# Designing a nanobody against a helical site on a Bacillales radical SAM protein

The target is a radical SAM protein from Bacillales, or possibly one domain of it, and the site lies on a helical stretch of its surface.

Target sequence: MSNYFHYVERLGIEIPVLDVDWEAYPSEVRVEILLRWEQIRGAIPDRIMKLEASIIYKQNQLDREDDFPTSCRLNSEIADLASIINDLHLWFRVNQDLESKTHH

Starting nanobody: QVQLQESGGGLVQAGGSLRLSCAASGSTGTRVFTDWDRQAPGKQRELVATIYRSGGTEYADSVKGRFTISRDNAKNTVYLQMNSLKPEDTAVYYCNAFRKDSSGNVNEYWGQGTQVTVSS

Here is the predicted structure of the unmutated complex.
């Protein structure tokens, strides 16, 4: 049953990776995929909150930082966390429509 | 100022159980999450379990079904119940918490760690 999900370490969650059109799956398989996905989606808000707290923590460090290389590293880390949060928001919205894989 | 104190570590035989406690003292602020991490000699620190403010929990694959994270809000304490312990669970266990203060700043706190040793 896990053949339809792939763990993405950057996001810390499994995402659906479907090899055929949604309509080609038997109905019992579609139900299982949807149930599994709802469980995974349910953890996304907590993950976003944890990443947001990390960003705020790093922003506070950046506000006090005088060393330019360290400031650049902190800015890069914040941007990376923000990108992860954005991707998690996009995946969270894939609740009503598993018609196809993400096109990116 | 928030202070985290771990306790409950010790020596236990394989198959045994321990309950770790992470008691927080001091300070106001909104809890964001609490983690249990562990570090075995010569290895990198790894995340073991998380409990979010919502009450949601997550576990590392290596401990799922054996470990349970919980909390007692009245005692301001987070627990890690460790069952069916294996020698590979031997490590120093740390609690780690992020809290948001009334000014909107987020602070990270670590405990000093408690040793868990599982003998075969």
């Amino acid at each position: 049953m896990s053949n339809y999900f792939h763990y993405v370490e950057r996001l810390g969650i499994e995402i659906p990776v479907l090899d055929v059109d949604w309509e080609a799956y038997p109905s019992e398989v579609r139900v299982e995929i949807l149930l599994r996905w709802e469980q995974i989606r349910g953890a996304i808000p907590d993950r976003i909150m944890k990443l947001e707290a990390s960003i705020i923590y790093k922003q506070n460090q950046l506000d006090r930082e005088d060393d330019f290389p360290t400031s650049c590293r902190l800015n890069s880390e914040i941007a990376d966390l923000a990108s992860i949060i954005n991707d998690l928001h996009l995946w969270f919205r894939v609740n009503q429509d598993l018609e196809s894989k993400t096109h990116h | 100022q928030v202070q985290l104190q771990e306790s409950g570590g010790g020596l236990v035989q394989a198959g045994g159980s321990l309950r770790l406690s992470c008691a927080a003292s001091g300070s106001t602020g909104t809890r964001v999450f609490t983690d249990w991490d562990r570090q075995a000699p010569g290895k990198q620190r790894e995340l073991v379990a998380t409990i979010y403010r919502s009450g949601g929990t997550e576990y590392a694959d290596s401990v799922k079904g054996r470990f349970t994270i919980s909390r007692d809000n009245a005692k301001n304490t987070v627990y890690l119940q460790m069952n069916s312990l294996k020698p590979e669970d031997t490590a120093v266990y740390y609690c780690n918490a992020f809290r948001k203060d009334s000014s909107g700043n987020v602070n990270e706190y670590w405990g000093q760690g408690t040793q868990v040793t599982v003998s075969s």

The site comprises target residues D46, R47, M49, K50, A53, I56, Y57 and N60. Numbering is sequential along each chain and follows no antibody scheme. Every structure and outcome here is computed, and nothing has been measured.

Each trial mutates the parent sequence, meaning the best design so far, and is compared with it. The starting nanobody has no dependable predicted placement on the target.

## CDR2 and the base of CDR3

Trial 1 makes S54->N in the binder's CDR2 and comes out behind in the prediction. Asparagine is a somewhat larger polar residue than serine, but neither version settles on the target, so contacts cannot explain the difference.

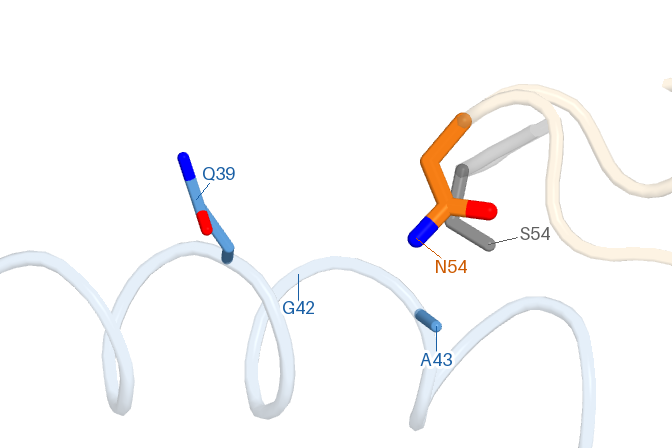
Close-up of S54->N by target Q39, G42 and A43, with the old binder laid onto the new pose, the old side chain gray, the new one orange and target residues blue. Throughout, dashed lines are the polar contacts of just the one model drawn; a bond that most other predictions lack is treated as absent in the text.

Trial 2 tries Y52->R, also in CDR2, and the prediction puts it behind. An aromatic ring gives way to a flexible, positively charged chain. The binder still lacks a reliable pose, leaving the cause open.

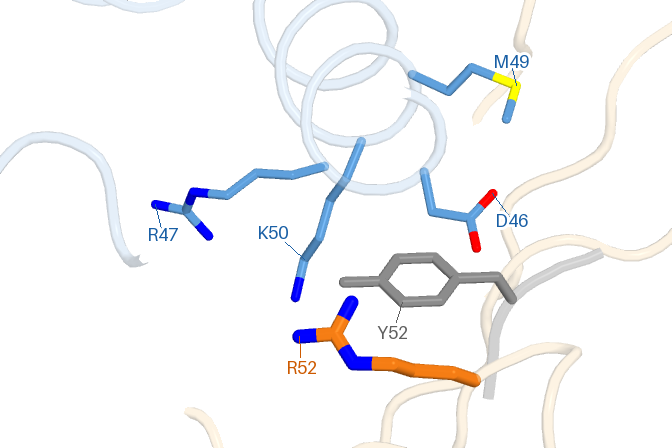
Close-up of Y52->R with target D46, R47, M49 and K50.

With E108->K in CDR3, trial 3 comes out ahead. The binder now takes a definite position, with K108 lying against target Y57. Lysine may suit this spot because its long chain can rest along an aromatic ring and its positive charge can interact with the ring face. K108 joins the parent sequence.

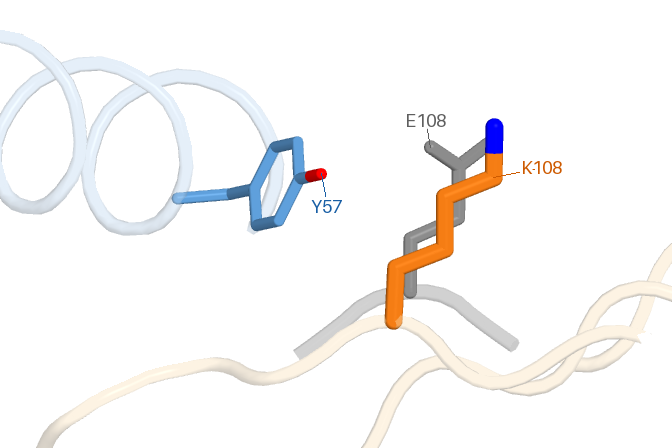
Close-up of E108->K with target Y57.

Trial 4 combines T50->R and Y52->E in CDR2 and falls far behind. In the parent, binder T50 hydrogen-bonds to target K50, while binder Y52 rests on target D46 and K50. The variant has no trustworthy pose. Arginine near the target's lysine and glutamate near its aspartate could both be repelled, but the two effects cannot be separated.

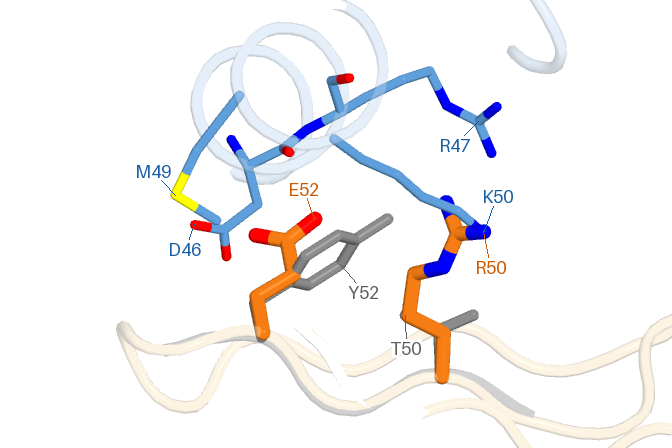
Close-up of T50->R and Y52->E laid onto the earlier design's pose, with target D46, R47, M49 and K50.

## CDR1 and the CDR3 loop

Trial 5 pairs F33->Y in CDR1 with N107->W in CDR3, and it comes out behind. The ring at binder position 33 lies against target K50 with or without the added hydroxyl. Binder N107 only grazes target Y57, and the larger tryptophan finds no lasting contact. Either mutation could be responsible.

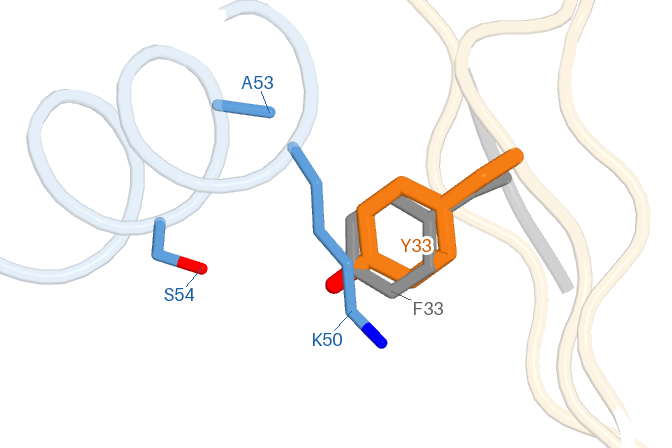
Close-up of F33->Y with target K50, A53 and S54.

In trial 6, N105->D in CDR3 comes out about level in the prediction. Binder N105 sits against target N60 and hydrogen-bonds to it, whereas aspartate only brushes target I56 and N60. That hydrogen bond therefore seems dispensable. The parent sequence stays unchanged.

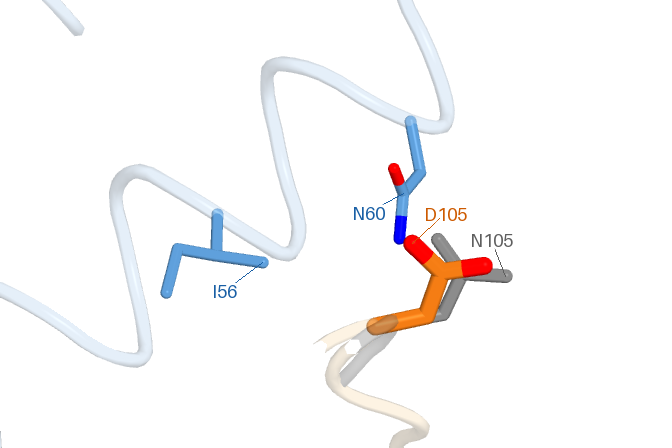
Close-up of N105->D with target I56 and N60.

## CDR2 beside target D46 and R47

Trial 7, carrying Y52->I and S54->R in CDR2, lands behind the parent. Isoleucine keeps the tyrosine's contacts with target D46 and K50. At binder position 54, serine's hydrogen bond to target D46 gives way to packing and a salt bridge from arginine. Elsewhere, binder F33 reaches target A53, binder T50 packs against target K50, and binder E58 forms a salt bridge with that lysine. These gains do not explain the result, and they show that added contacts need not improve a design.

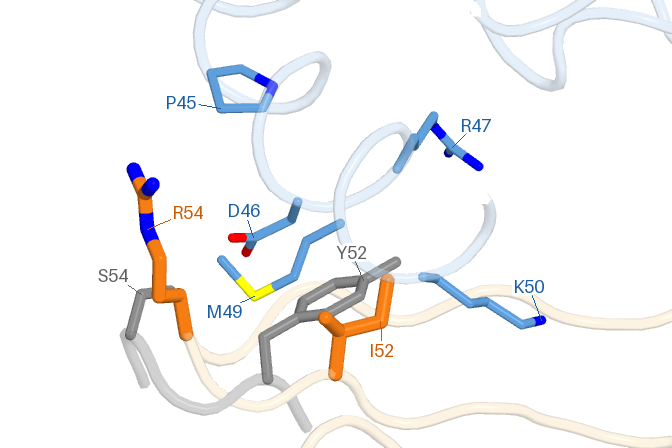
Close-up of Y52->I and S54->R with target P45, D46, R47, M49 and K50.

Trial 8 makes R53->K and E58->D in CDR2, and the pair comes out ahead. Both mutations preserve charge. Binder position 53 has only a glancing contact with target M49 before and after, and position 58 keeps its salt bridge with target R47. The shorter acid might hold that bridge with less flexibility, but the contacts single out neither mutation. Both are carried forward.

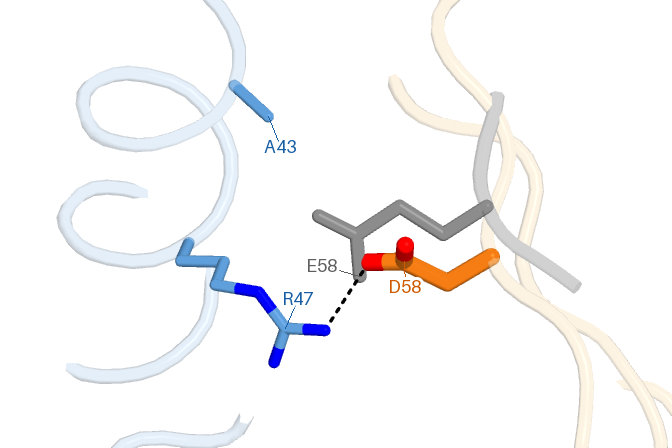
Close-up of E58->D with target A43 and R47.

## The central face, from target D46 to N60

For trial 9, V32->W in CDR1 and V106->K in CDR3 together come out far behind. In the parent, binder V32 meets target M49 and A53, and binder V106 nestles against target A53, I56 and Y57. The variant loses its reliable placement. These largely nonpolar surfaces suit compact hydrophobic side chains, so tryptophan's bulk, lysine's charge or both may be the problem.

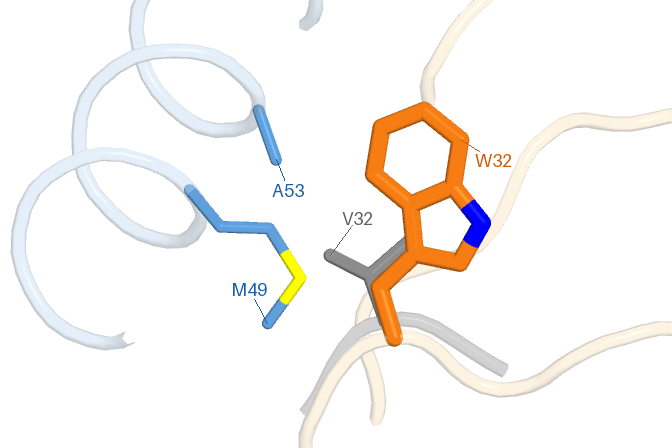
Close-up of V32->W laid onto the earlier design's pose, with target M49 and A53.

Trial 10 introduces D35->F in CDR1, and the prediction places it far behind. Binder D35 forms a salt bridge with target K50, and with phenylalanine there is no dependable pose. The likely cost is that the lysine loses its countercharge, perhaps while being crowded by the ring.

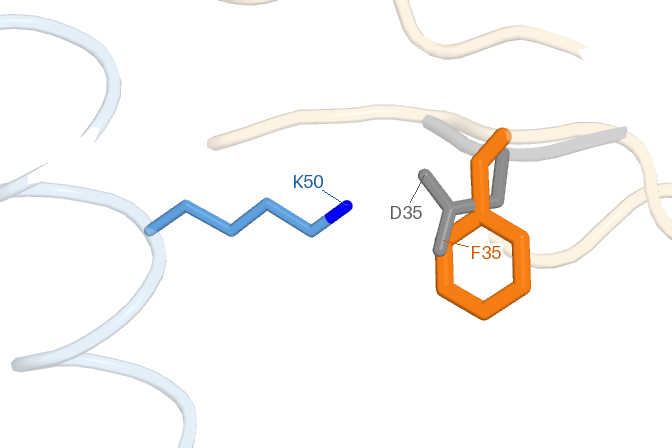
Close-up of D35->F laid onto the earlier design's pose, with target K50.

Y52->S and D58->T, both in CDR2, leave trial 11 far behind. Serine lacks the ring that covers target D46 and K50, and threonine lacks the charge that pairs with target R47. The binder no longer settles convincingly, and this trial alone cannot say which loss matters more.

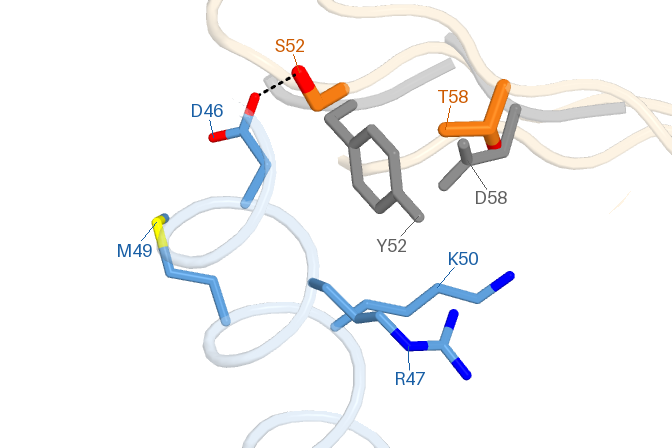
Close-up of Y52->S and D58->T with target D46, R47, M49 and K50.

Trial 12 combines R31->I in CDR1 with N105->D in CDR3 and comes out ahead in the prediction. Binder position 31 has no consistent target contact as either residue. D105 again gives up the hydrogen bond to target N60 and only skims target I56 and N60. Since N105->D made little difference on an earlier parent, R31->I may be helping indirectly, through loop shape or reduced positive charge. It is never tested alone, however, and the contacts do not explain the gain. Both mutations enter the parent sequence.

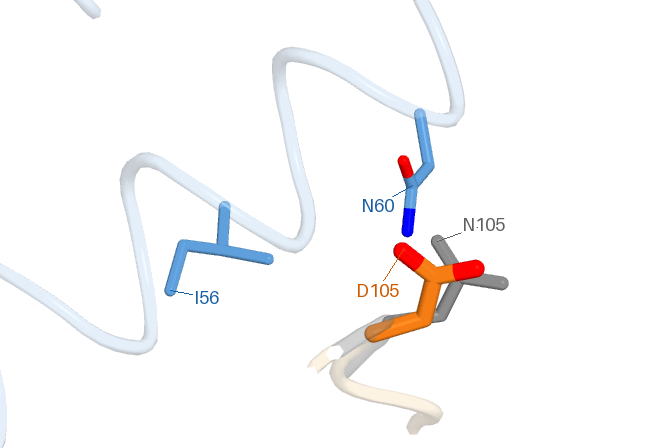
Close-up of N105->D with target I56 and N60.

Trial 13 tests F33->D in CDR1 and ends up far behind. Binder F33 lies against target K50, while the aspartate variant has no reliable pose. An acid might seem a natural partner for lysine, but this position appears to need a broad nonpolar surface, probably against the lysine's carbon chain.

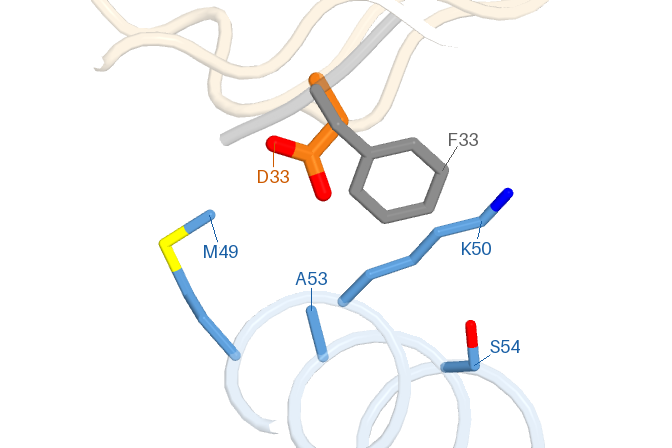
Close-up of F33->D laid onto the earlier design's pose, with target M49, K50, A53 and S54.

## Side chains facing target M49, K50 and Y57

In trial 14, Y52->S on its own comes out far behind. In this parent, the CDR2 tyrosine spans target D46, M49 and K50, whereas serine offers only a hydrogen bond to D46. Binder F33 gains contact with target A53, but binder V32 leaves target M49. Target K50 also loses both its salt bridge with binder D35 and its hydrogen bond with binder T50. The tyrosine thus seems to hold neighboring interactions in place, and its loss could account for much of trial 11.

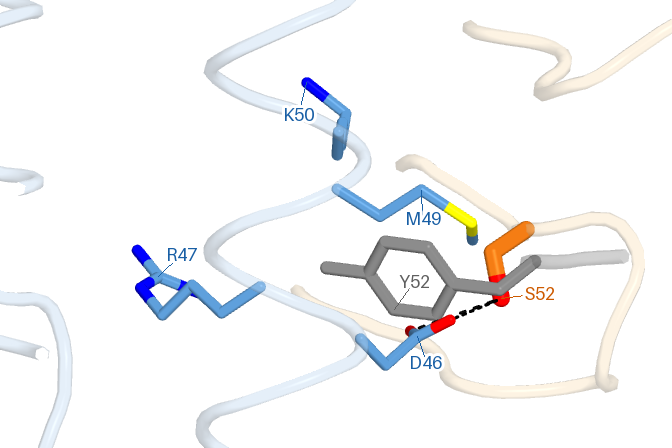
Close-up of Y52->S with target D46, R47, M49 and K50.

Trial 15 applies K108->E, restoring the starting CDR3 residue, and comes out behind. Glutamate also rests against target Y57, so contact alone does not distinguish the two. Together with trial 3, this suggests that charge matters here, possibly because a tyrosine ring face favors a positive neighbor.

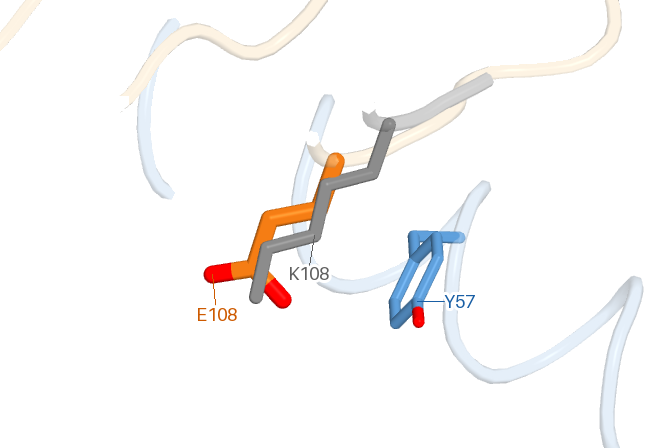
Close-up of K108->E with target Y57.

The prediction for trial 16, F33->Q in CDR1, is far behind the parent's. Where phenylalanine meets target K50, glutamine instead touches target W91, with the binder in a different pose. A neutral polar side chain apparently cannot maintain the original arrangement either.

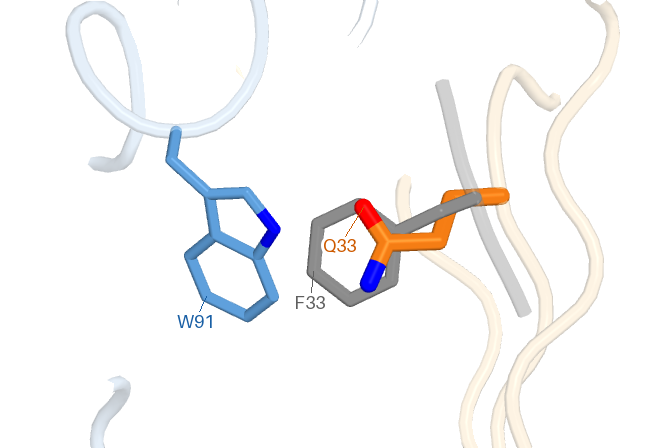
Close-up of F33->Q with target W91, the old binder laid onto the new pose.

Trial 17 puts F33->E at the same CDR1 position and comes out far behind. The ring's contact with target K50 goes, along with any dependable placement. Glutamate reaches farther than aspartate, but the shared weakness of these acids and glutamine is probably their lack of a large hydrophobic face.

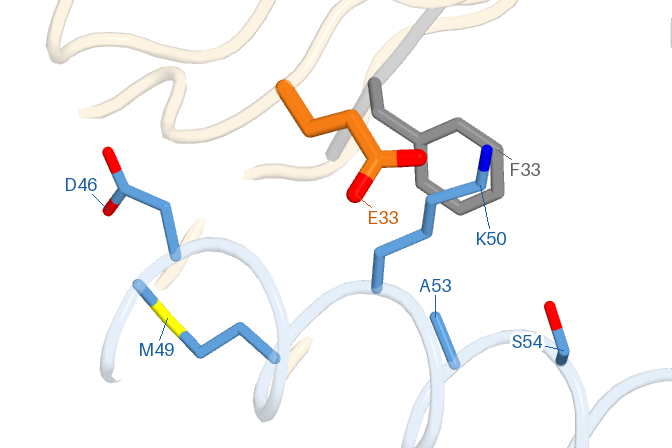
Close-up of F33->E with target D46, M49, K50, A53 and S54.

With V32->L in CDR1, trial 18 moves ahead in the prediction. Valine touches target M49 and A53, while leucine keeps only the M49 contact, and binder F33 now reaches M49 as well. A modestly longer hydrophobic side chain may let the loop fit better around the methionine. L32 is kept.

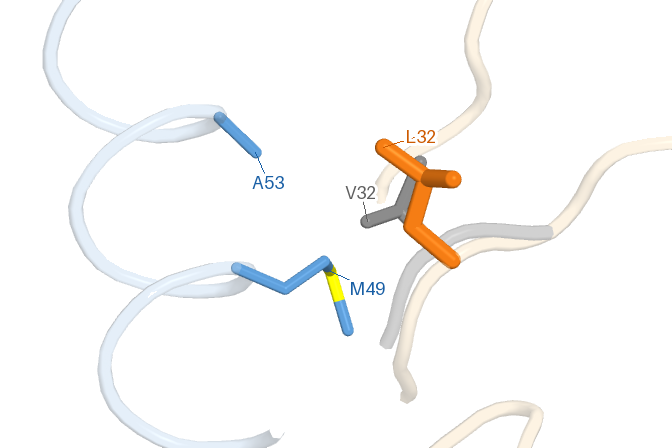
Close-up of V32->L with target M49 and A53.

## The assembled interface

The best design overall is that of trial 18, carrying R31->I, V32->L, R53->K, E58->D, N105->D and E108->K. It comes out far ahead of the starting nanobody in the prediction, although its modelled interface is only moderately confident.

Final sequence: QVQLQESGGGLVQAGGSLRLSCAASGSTGTILFTDWDRQAPGKQRELVATIYKSGGTDYADSVKGRFTISRDNAKNTVYLQMNSLKPEDTAVYYCNAFRKDSSGDVNKYWGQGTQVTVSS

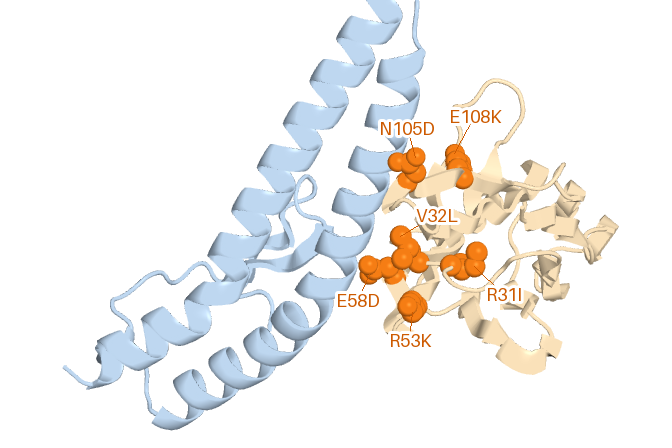
The whole final complex, with the target pale blue, the binder pale orange and side chains that differ from the start as orange spheres.

## What the target wants from a binder

The predictions favor surrounding target K50 with both nonpolar and polar partners. Binder F33 and Y52 supply rings, D35 supplies the countercharge and T50 a hydrogen bond. Next door, target M49 is covered by those same rings and by binder L32, where leucine is preferred to valine.

At one end of the site, the favored design uses a small hydrogen-bonding residue, binder S54, against target D46, and an acid, binder D58, against target R47. Neither position is varied alone in a settled pose, so these preferences are less certain.

At the other end, compact hydrophobic binder V106 sits against target A53, I56 and Y57, with binder F98 and K108 also on Y57. The predictions prefer lysine to glutamate at position 108. Binder D105 rests against target N60, where a hydrogen bond appears optional.

The clearest things to avoid in the binder are acids or glutamine at position 33, serine at 52 and phenylalanine in place of the acid at 35. Arginine at 50 with glutamate at 52, and tryptophan at 32 with lysine at 106, are strongly disfavored as pairs. Overall, the predictions favor keeping the rings and the acid around target K50 and making modest changes beside them.